The target was a SWIM-type domain-containing protein from Methanobacteriaceae.

Target sequence: MASRIIEGYKLYKNNDVIIEHYEPDHVIFKVKNNKNTDYYIVSMIYGYWNCDCADYQFRNQRNPGSFYCKHLQAAQFKLHDLLENKKEGNS

Starting minibinder: HLLSAAEARRIAIAERTILYLILELRRKYRGASDREIARLMRRFRRRNPGLSREVRSVLNAVIRFFANS

Computed backbone of the complex, before any changes:
């Protein structure tokens, strides 16, 4: 069984994560859905992560922040790359 | 076979734990290949024999995936 980490990493490596907006405390991502025709919106606003997919919304109703869907994990990999490249002043 | 809510929560926490481990390894060892990250995760597993069943299970799956990338 593939973990959500593996599925999220695949989305990230396949360039299925697009940064729509970036500010240090306000980042918006578009993450391709499984059918590849629509995008889910992932946000990080003042440290709070959210994804508008049904899996995230349903599982977090009772315990907010307890569950990271694959789209949110993919976005975290993408953000990490962005932040590491900014630190380097990359050439 | 359905997972209980408690089991599902333990797995989700384990996934989050391993995600942060991977991100920390990538930060600390910049430029490491997926195979190098897998080796570092194996070292982490060796140094932490008391990992929960859920964390160990997620870690094993991710190690296999990164080692074969």
């Amino acid at each position: 069984m593939a973990s959500r980490i593996i599925e999220g990493y695949k989305l990230y490596k396949n360039n299925d994560v697009i940064i729509e907006h970036y500010e240090p405390d306000h980042v918006i991502f578009k993450v391709k859905n499984n059918k590849n025709t629509d995008y889910y919106i992932v946000s990080m606003i003042y440290g709070y992560w959210n994804c508008d997919c049904a899996d995230y919304q349903f599982r977090n109703q009772r315990n907010p922040g307890s569950f990271y869907c694959k789209h949110l994990q993919a976005a975290q990999f993408k953000l990490h790359d962005l932040l590491e490249n900014k630190k380097e002043g990359n050439s | 076979h359905l997972l209980s809510a408690a089991e599902a929560r333990r797995i989700a926490i384990a996934e989050r734990t391993i995600l942060y481990l991977i991100l920390e390894l990538r930060r600390k060892y910049r430029g490491a290949s997926d195979r190098e990250i897998a080796r570092l995760m194996r070292r982490f597993r060796r140094r932490n024999p008391g990992l929960s069943r859920e964390v160990r299970s997620v870690l094993n799956a991710v190690i296999r995936f990164f080692a074969n990338s």

None of these binders was made or tested, so every structure and binding effect below is a prediction.

## Variant 1: positions 19, 61 and 64

The starting binder, the first parent, received isoleucine in place of Leu19, glutamine in place of Ala61 and glutamate in place of Arg64. Leu19, on helix 1, had rested against the target's Ile5, Tyr68, Gln73 and Phe77. On helix 3, Ala61 had grazed target Ile6, and Arg64 had no lasting contact.

With all three replacements, binding was expected to increase, and this became the parent. Ile19 traded target Tyr68 for Gln76, while binder Tyr20 gained contacts with both. Gln61 hydrogen-bonded to the backbone of target Ser3. Either repacking or added hydrogen bonding may have helped, but no single replacement could be credited.

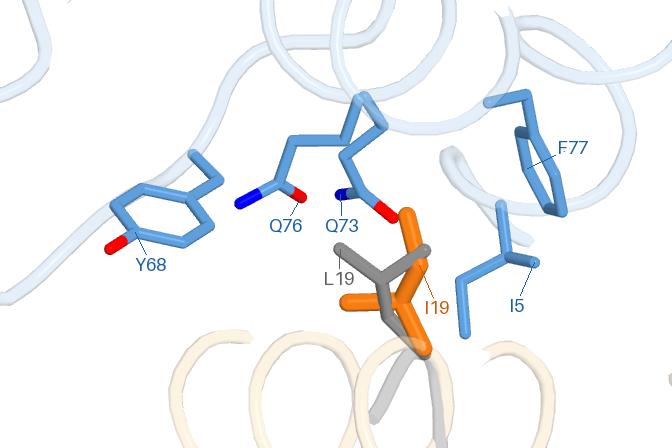
Isoleucine (orange) in place of Leu19 (gray), with target Ile5, Tyr68, Gln73, Gln76 and Phe77 in blue. These views use one predicted model apiece and draw its polar contacts as dashes; some don't hold up in repeat predictions, and the text doesn't count them.

## Variant 2: position 15

Asparagine went in place of Glu15 on helix 1. The glutamate had formed a salt bridge and a backbone hydrogen bond with target Arg4, bonded to target Ser3 and lain against target Ile5.

Set against the parent, this variant was predicted to underperform badly. Asn15 still touched target Ile5 and bonded to the backbone of target Met1, but the Arg4 interactions vanished. A shorter, neutral side chain probably could not replace the charge pair.

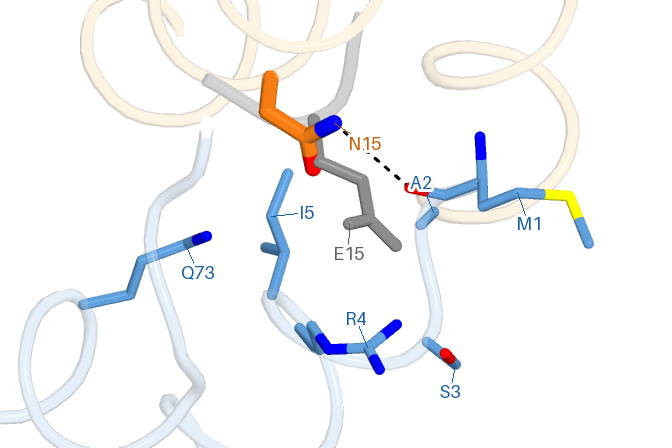
Asparagine in place of Glu15, with target Met1, Ser3, Arg4 and Ile5.

## Variant 3: position 66

This variant had leucine in place of Phe66, a helix 3 residue that leaned on target Tyr9.

Modelled with the target, it seemed a far weaker binder than the parent. Leu66 still reached the tyrosine, but binder Glu15 lost two hydrogen bonds and binder Ile19 came away from target Ile5. The broad aromatic ring may have helped seat both helices.

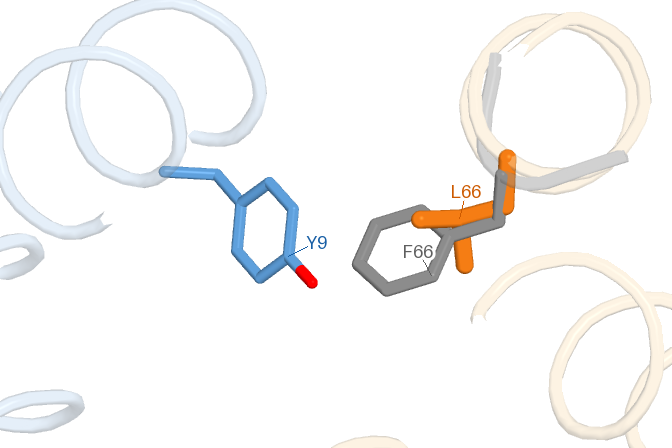
Leucine in place of Phe66, beside target Tyr9.

## Variant 4: position 16

Glutamine was tried in place of Arg16 on helix 1. The arginine had lain against target Tyr68 and hydrogen-bonded to the backbone of target Gly65.

The variant showed improved predicted binding and became the parent. Gln16 kept the Tyr68 contact and bonded to target Gln76 instead. Binder Arg9 and Ala12 settled against target Ser66, although Ala12 left target Phe67 and binder Glu15 lost hydrogen bonds. The shorter amide plausibly let helix 1 fit this target loop better.

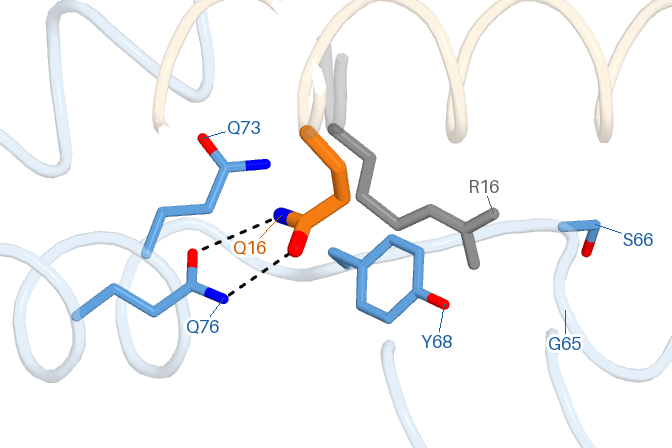
Glutamine in place of Arg16, with target Gly65, Ser66, Tyr68 and Gln76.

## Variant 5: position 65

Valine went in place of Phe65, whose ring extended from helix 3 across the target's Ile6, Tyr9 and Lys10.

With this replacement, binding was expected to fall sharply relative to the parent. Val65 reached only Ile6 of the three. Hydrophobicity alone was apparently not enough without the size to span this stretch of target helix.

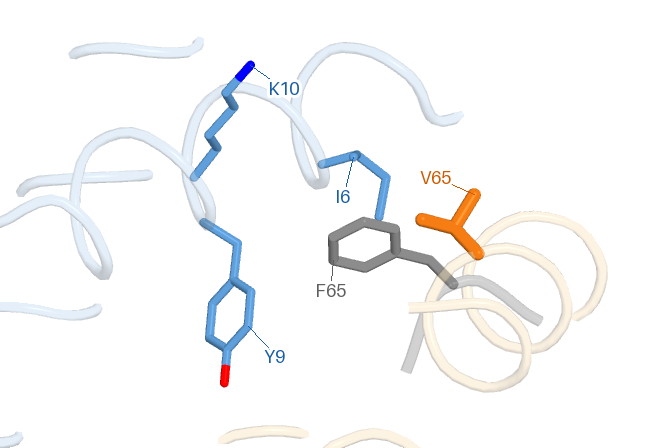
Valine in place of Phe65, with target Ile6, Tyr9 and Lys10.

## Variant 6: position 57

Next came alanine in place of Ser57, a helix 3 residue with no persistent target contact.

In the predictions it roughly matched the parent, which was retained. Ala57 only brushed target Met1, presumably too lightly to matter.

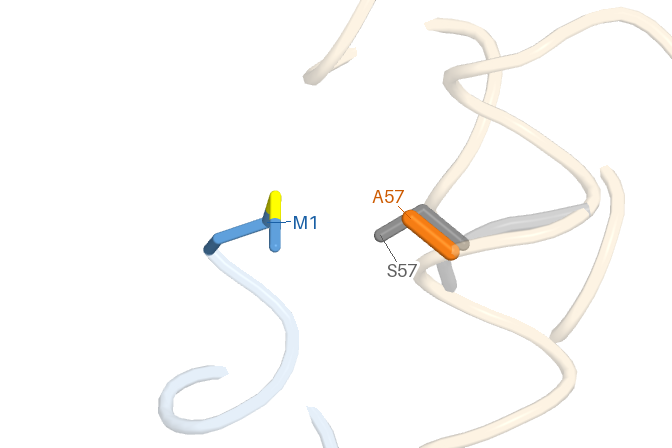
Alanine in place of Ser57, with target Met1.

## Variant 7: positions 11, 16 and 19

Helix 1 received serine in place of Ile11, arginine in place of Gln16 and phenylalanine in place of Ile19. On the target, the old residues had contacted Met1 from position 11, Tyr68 and Gln76 from position 16, and Ile5 and Gln73 from position 19.

The modelled complex suggested a much weaker binder. Ser11 hardly reached target Met1, Arg16 bonded to the backbone of target Gly65 and Ser66, and Phe19 added target Tyr68, Gln76 and Phe77. However, binder Arg9 and Ala12 lost their hold on the loop. Undoing the favorable glutamine probably contributed, though the three effects could not be separated.

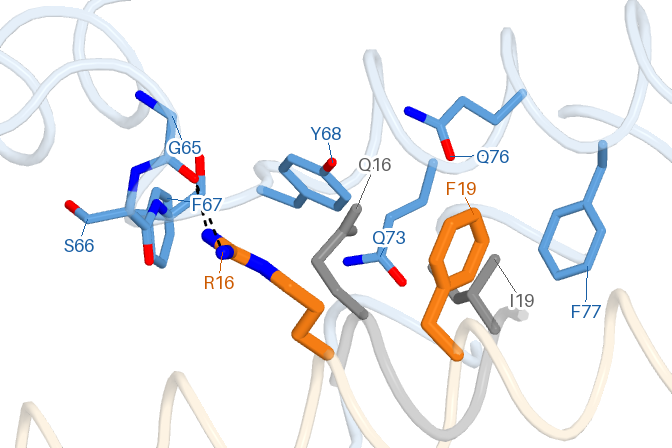
Phenylalanine in place of Ile19 and arginine in place of Gln16, with target Gly65, Ser66, Tyr68, Gln76 and Phe77.

## Variant 8: position 11

Lysine went in place of Ile11, which had rested on target Met1.

Predicted binding was essentially unchanged, and the parent stayed. Lys11 brought a positive charge near target Arg4, yet neither that nor the lost packing had an evident cost, suggesting a tolerant position.

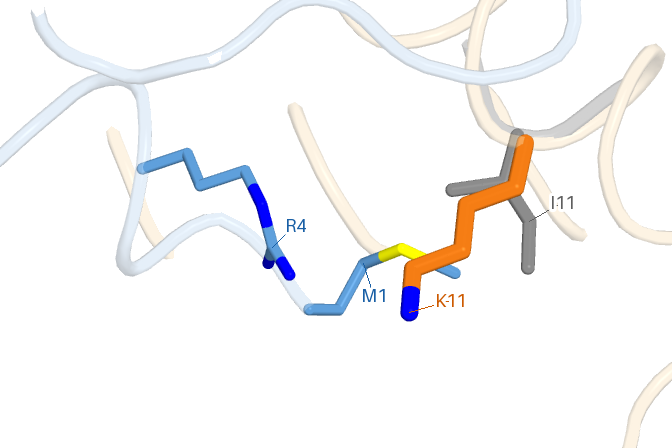
Lysine in place of Ile11, with target Met1 and Arg4.

## Variant 9: position 30

This variant had serine in place of Arg30, a binder loop residue salt-bridged to target Glu84.

Binding was expected to stay about level with the parent, which was kept. Ser30 found no stable partner. Salt bridges from loops often contribute little because water competes for the charges, and that may have applied here.

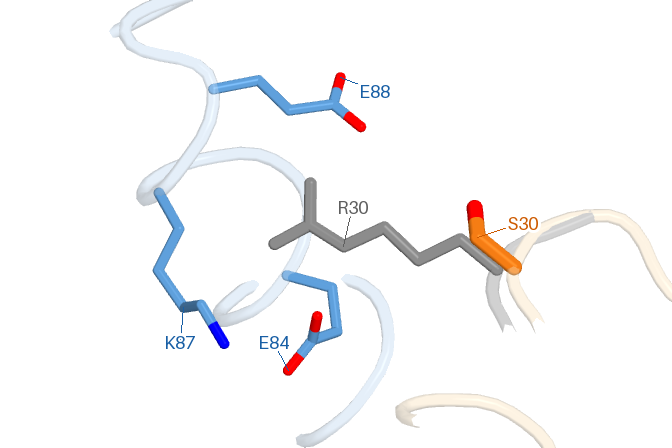
Serine in place of Arg30, with target Glu84, Lys87 and Glu88.

## Variant 10: positions 18, 27 and 34

The replacements were valine in place of Ile18 and proline in place of Arg27 on helix 1, plus leucine in place of Asp34 on helix 2. The old residues had touched the target's Ile5, Glu84 and Tyr9, respectively, with Asp34 also hydrogen-bonding to that tyrosine.

Together they were predicted to underperform the parent. All three kept their neighbors and Pro27 added target His80, but the Tyr9 hydrogen bond and binder Arg30's salt bridge disappeared. Proline may have strained the helix, or the missing hydrogen bond may have mattered; neither was isolated.

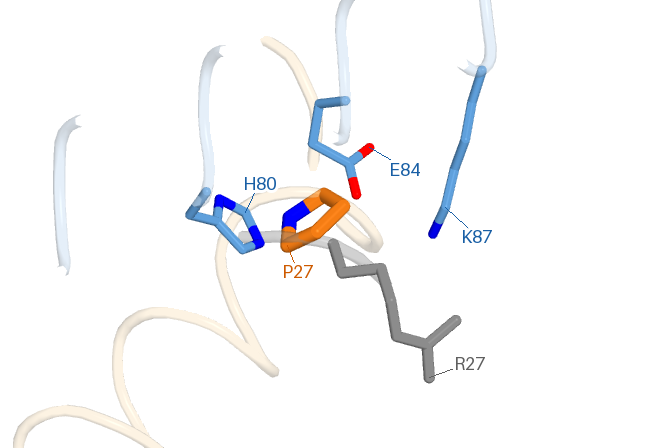
Proline in place of Arg27, with target His80, Glu84 and Lys87.

## Variant 11: position 20

Glutamine went in place of Tyr20 on helix 1, which in this parent only skimmed target Trp49 and Gln76.

Modelled in the complex, the variant seemed about as good a binder as the parent and was not carried forward. Gln20 made no lasting contact, so the ring had probably been adding little.

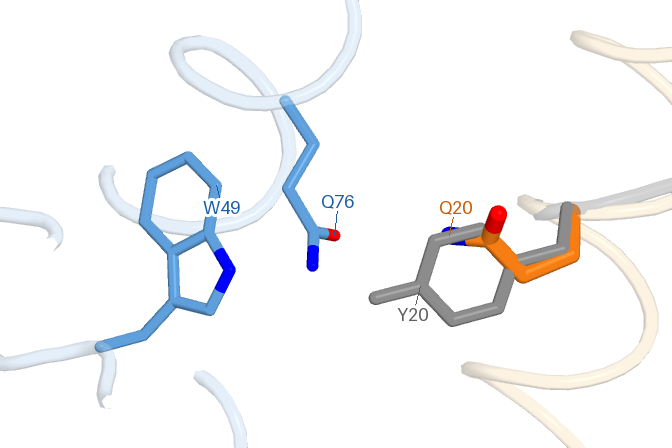
Glutamine in place of Tyr20, with target Trp49 and Gln76.

## Variant 12: position 61

Methionine was tried in place of Gln61, which by then sat against target Ala2 and hydrogen-bonded to its backbone.

The variant showed little change in predicted binding, so glutamine stayed. Met61 lay along target Ala2 and Ser3. Either packing made up for the hydrogen bond, or neither mattered much at the end of the target chain.

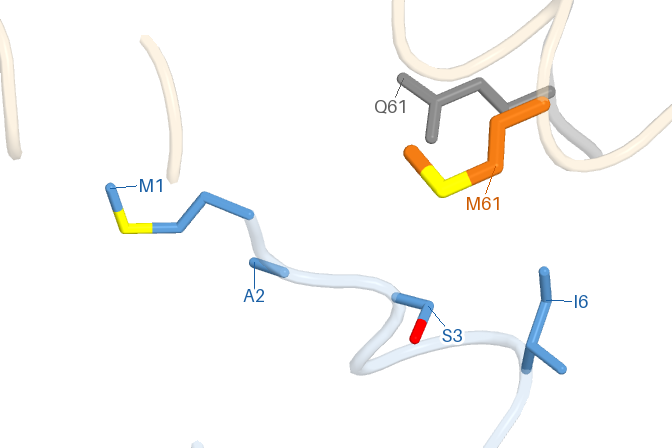
Methionine in place of Gln61, with target Met1, Ala2, Ser3 and Ile6.

## Variant 13: position 26

Glutamine went in place of Arg26 on helix 1. The arginine had packed against and hydrogen-bonded to target Tyr12, and formed a salt bridge with target Asp81.

With this replacement, binding was expected to hold roughly steady, and the parent remained. Gln26 merely grazed target Tyr9, Phe77 and His80. The contacts did not explain why so much could be given up.

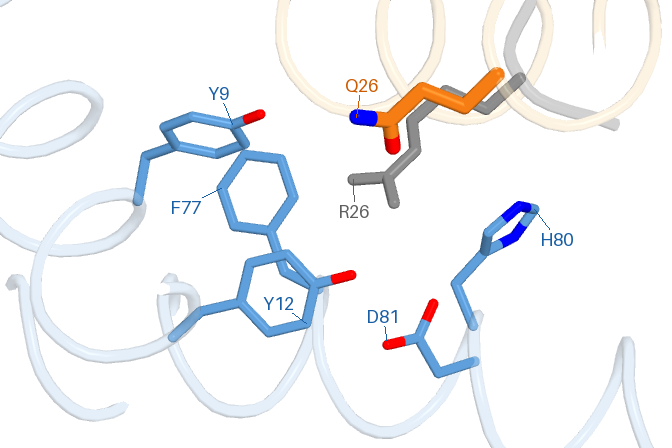
Glutamine in place of Arg26, with target Tyr9, Tyr12, Phe77, His80 and Asp81.

## Variant 14: position 12

This variant had leucine in place of Ala12, a helix 1 residue touching Ser66 and Tyr68 in the target's loop.

It was predicted to outperform the parent and took over that role. Leu12 kept both contacts and added target Phe67. The larger aliphatic side chain likely buried more of the loop's aromatic surface.

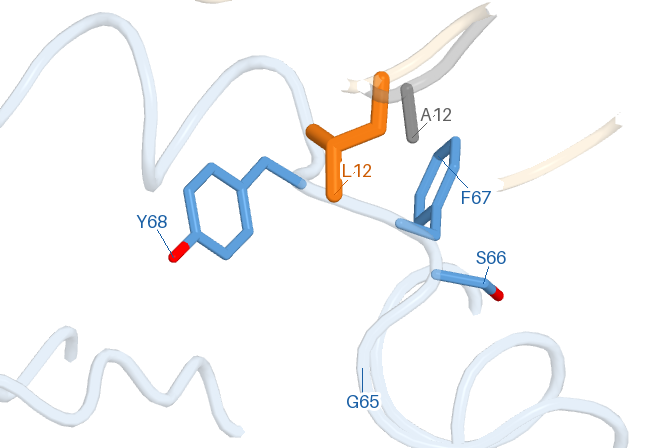
Leucine in place of Ala12, with target Gly65, Ser66, Phe67 and Tyr68.

## Variant 15: position 16

Phenylalanine went in place of Gln16, which had lain against target Tyr68 and hydrogen-bonded to target Gln76.

In the modelled complex it looked a far weaker binder. Phe16 made no steady contact, and binder Arg9 lost target Pro64 and Ser66. A rigid ring unable to supply the hydrogen bond apparently suited this site poorly, despite the aromatic neighbor.

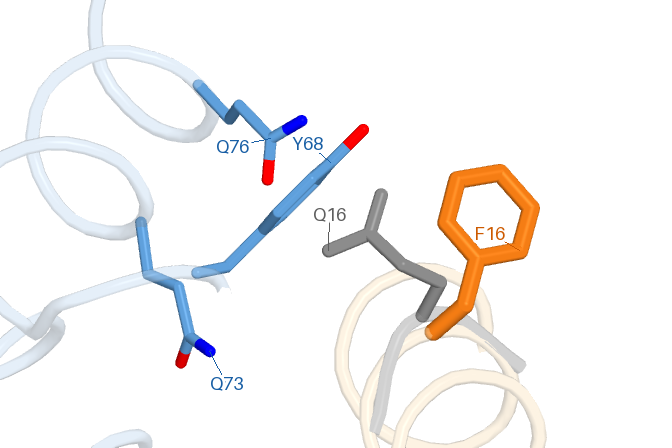
Phenylalanine in place of Gln16, with target Tyr68, Gln73 and Gln76.

## Variant 16: position 19

Serine was tried in place of Ile19, which had nestled against target Ile5 and Gln73.

The variant showed greatly reduced predicted binding. Ser19 scarcely reached either residue, and a new hydrogen bond from binder Gln16 to target Gln73 did not compensate. The small polar side chain probably left a largely hydrophobic patch underfilled.

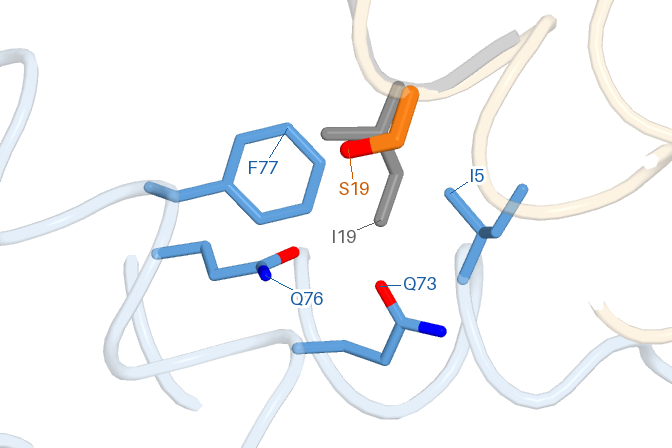
Serine in place of Ile19, with target Ile5, Gln73, Gln76 and Phe77.

## Variant 17: position 12

Tyrosine went in place of Leu12, which had covered target Ser66, Phe67 and Tyr68.

With this replacement, binding was expected to drop steeply relative to the parent. The new tyrosine missed target Phe67, and binder Arg9 lost target Pro64 and Ser66. The site seemed to have room for more than alanine, but not for a long, rigid ring.

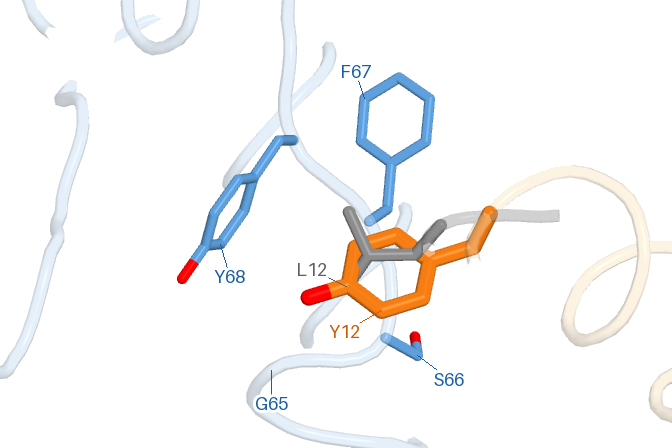
Tyrosine in place of Leu12, with target Gly65, Ser66, Phe67 and Tyr68.

## The best design and what the target wanted

Variant 14 was the best overall, with far better predicted binding than the start. It carried leucine in place of Ala12, glutamine in place of Arg16, isoleucine in place of Leu19, glutamine in place of Ala61 and glutamate in place of Arg64.

Final sequence: HLLSAAEARRILIAEQTIIYLILELRRKYRGASDREIARLMRRFRRRNPGLSREVRSVLNQVIEFFANS

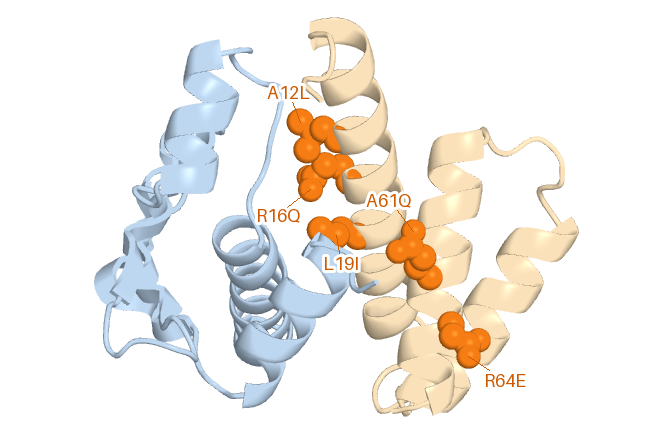
The final complex, with the target pale blue, the binder pale orange and the replaced side chains as orange spheres.

On binder helix 1, the predictions favored leucine at 12 against the target's Ser66 to Tyr68 loop, glutamate at 15 opposite target Arg4, glutamine at 16 bonding to target Gln76, and a branched hydrophobic residue at 19 against target Ile5 and Gln73. On helix 3, they favored phenylalanines at 65 and 66 over target Tyr9. Binder positions 11, 20, 26, 30, 57 and 61 each tolerated the single replacement tried.

The predictions argued against aromatic rings at binder positions 12 and 16, a shorter neutral residue at 15, and smaller side chains at 19, 65 and 66. Phenylalanine at 19 and proline at 27 were also suspect, though each was tried only alongside other replacements.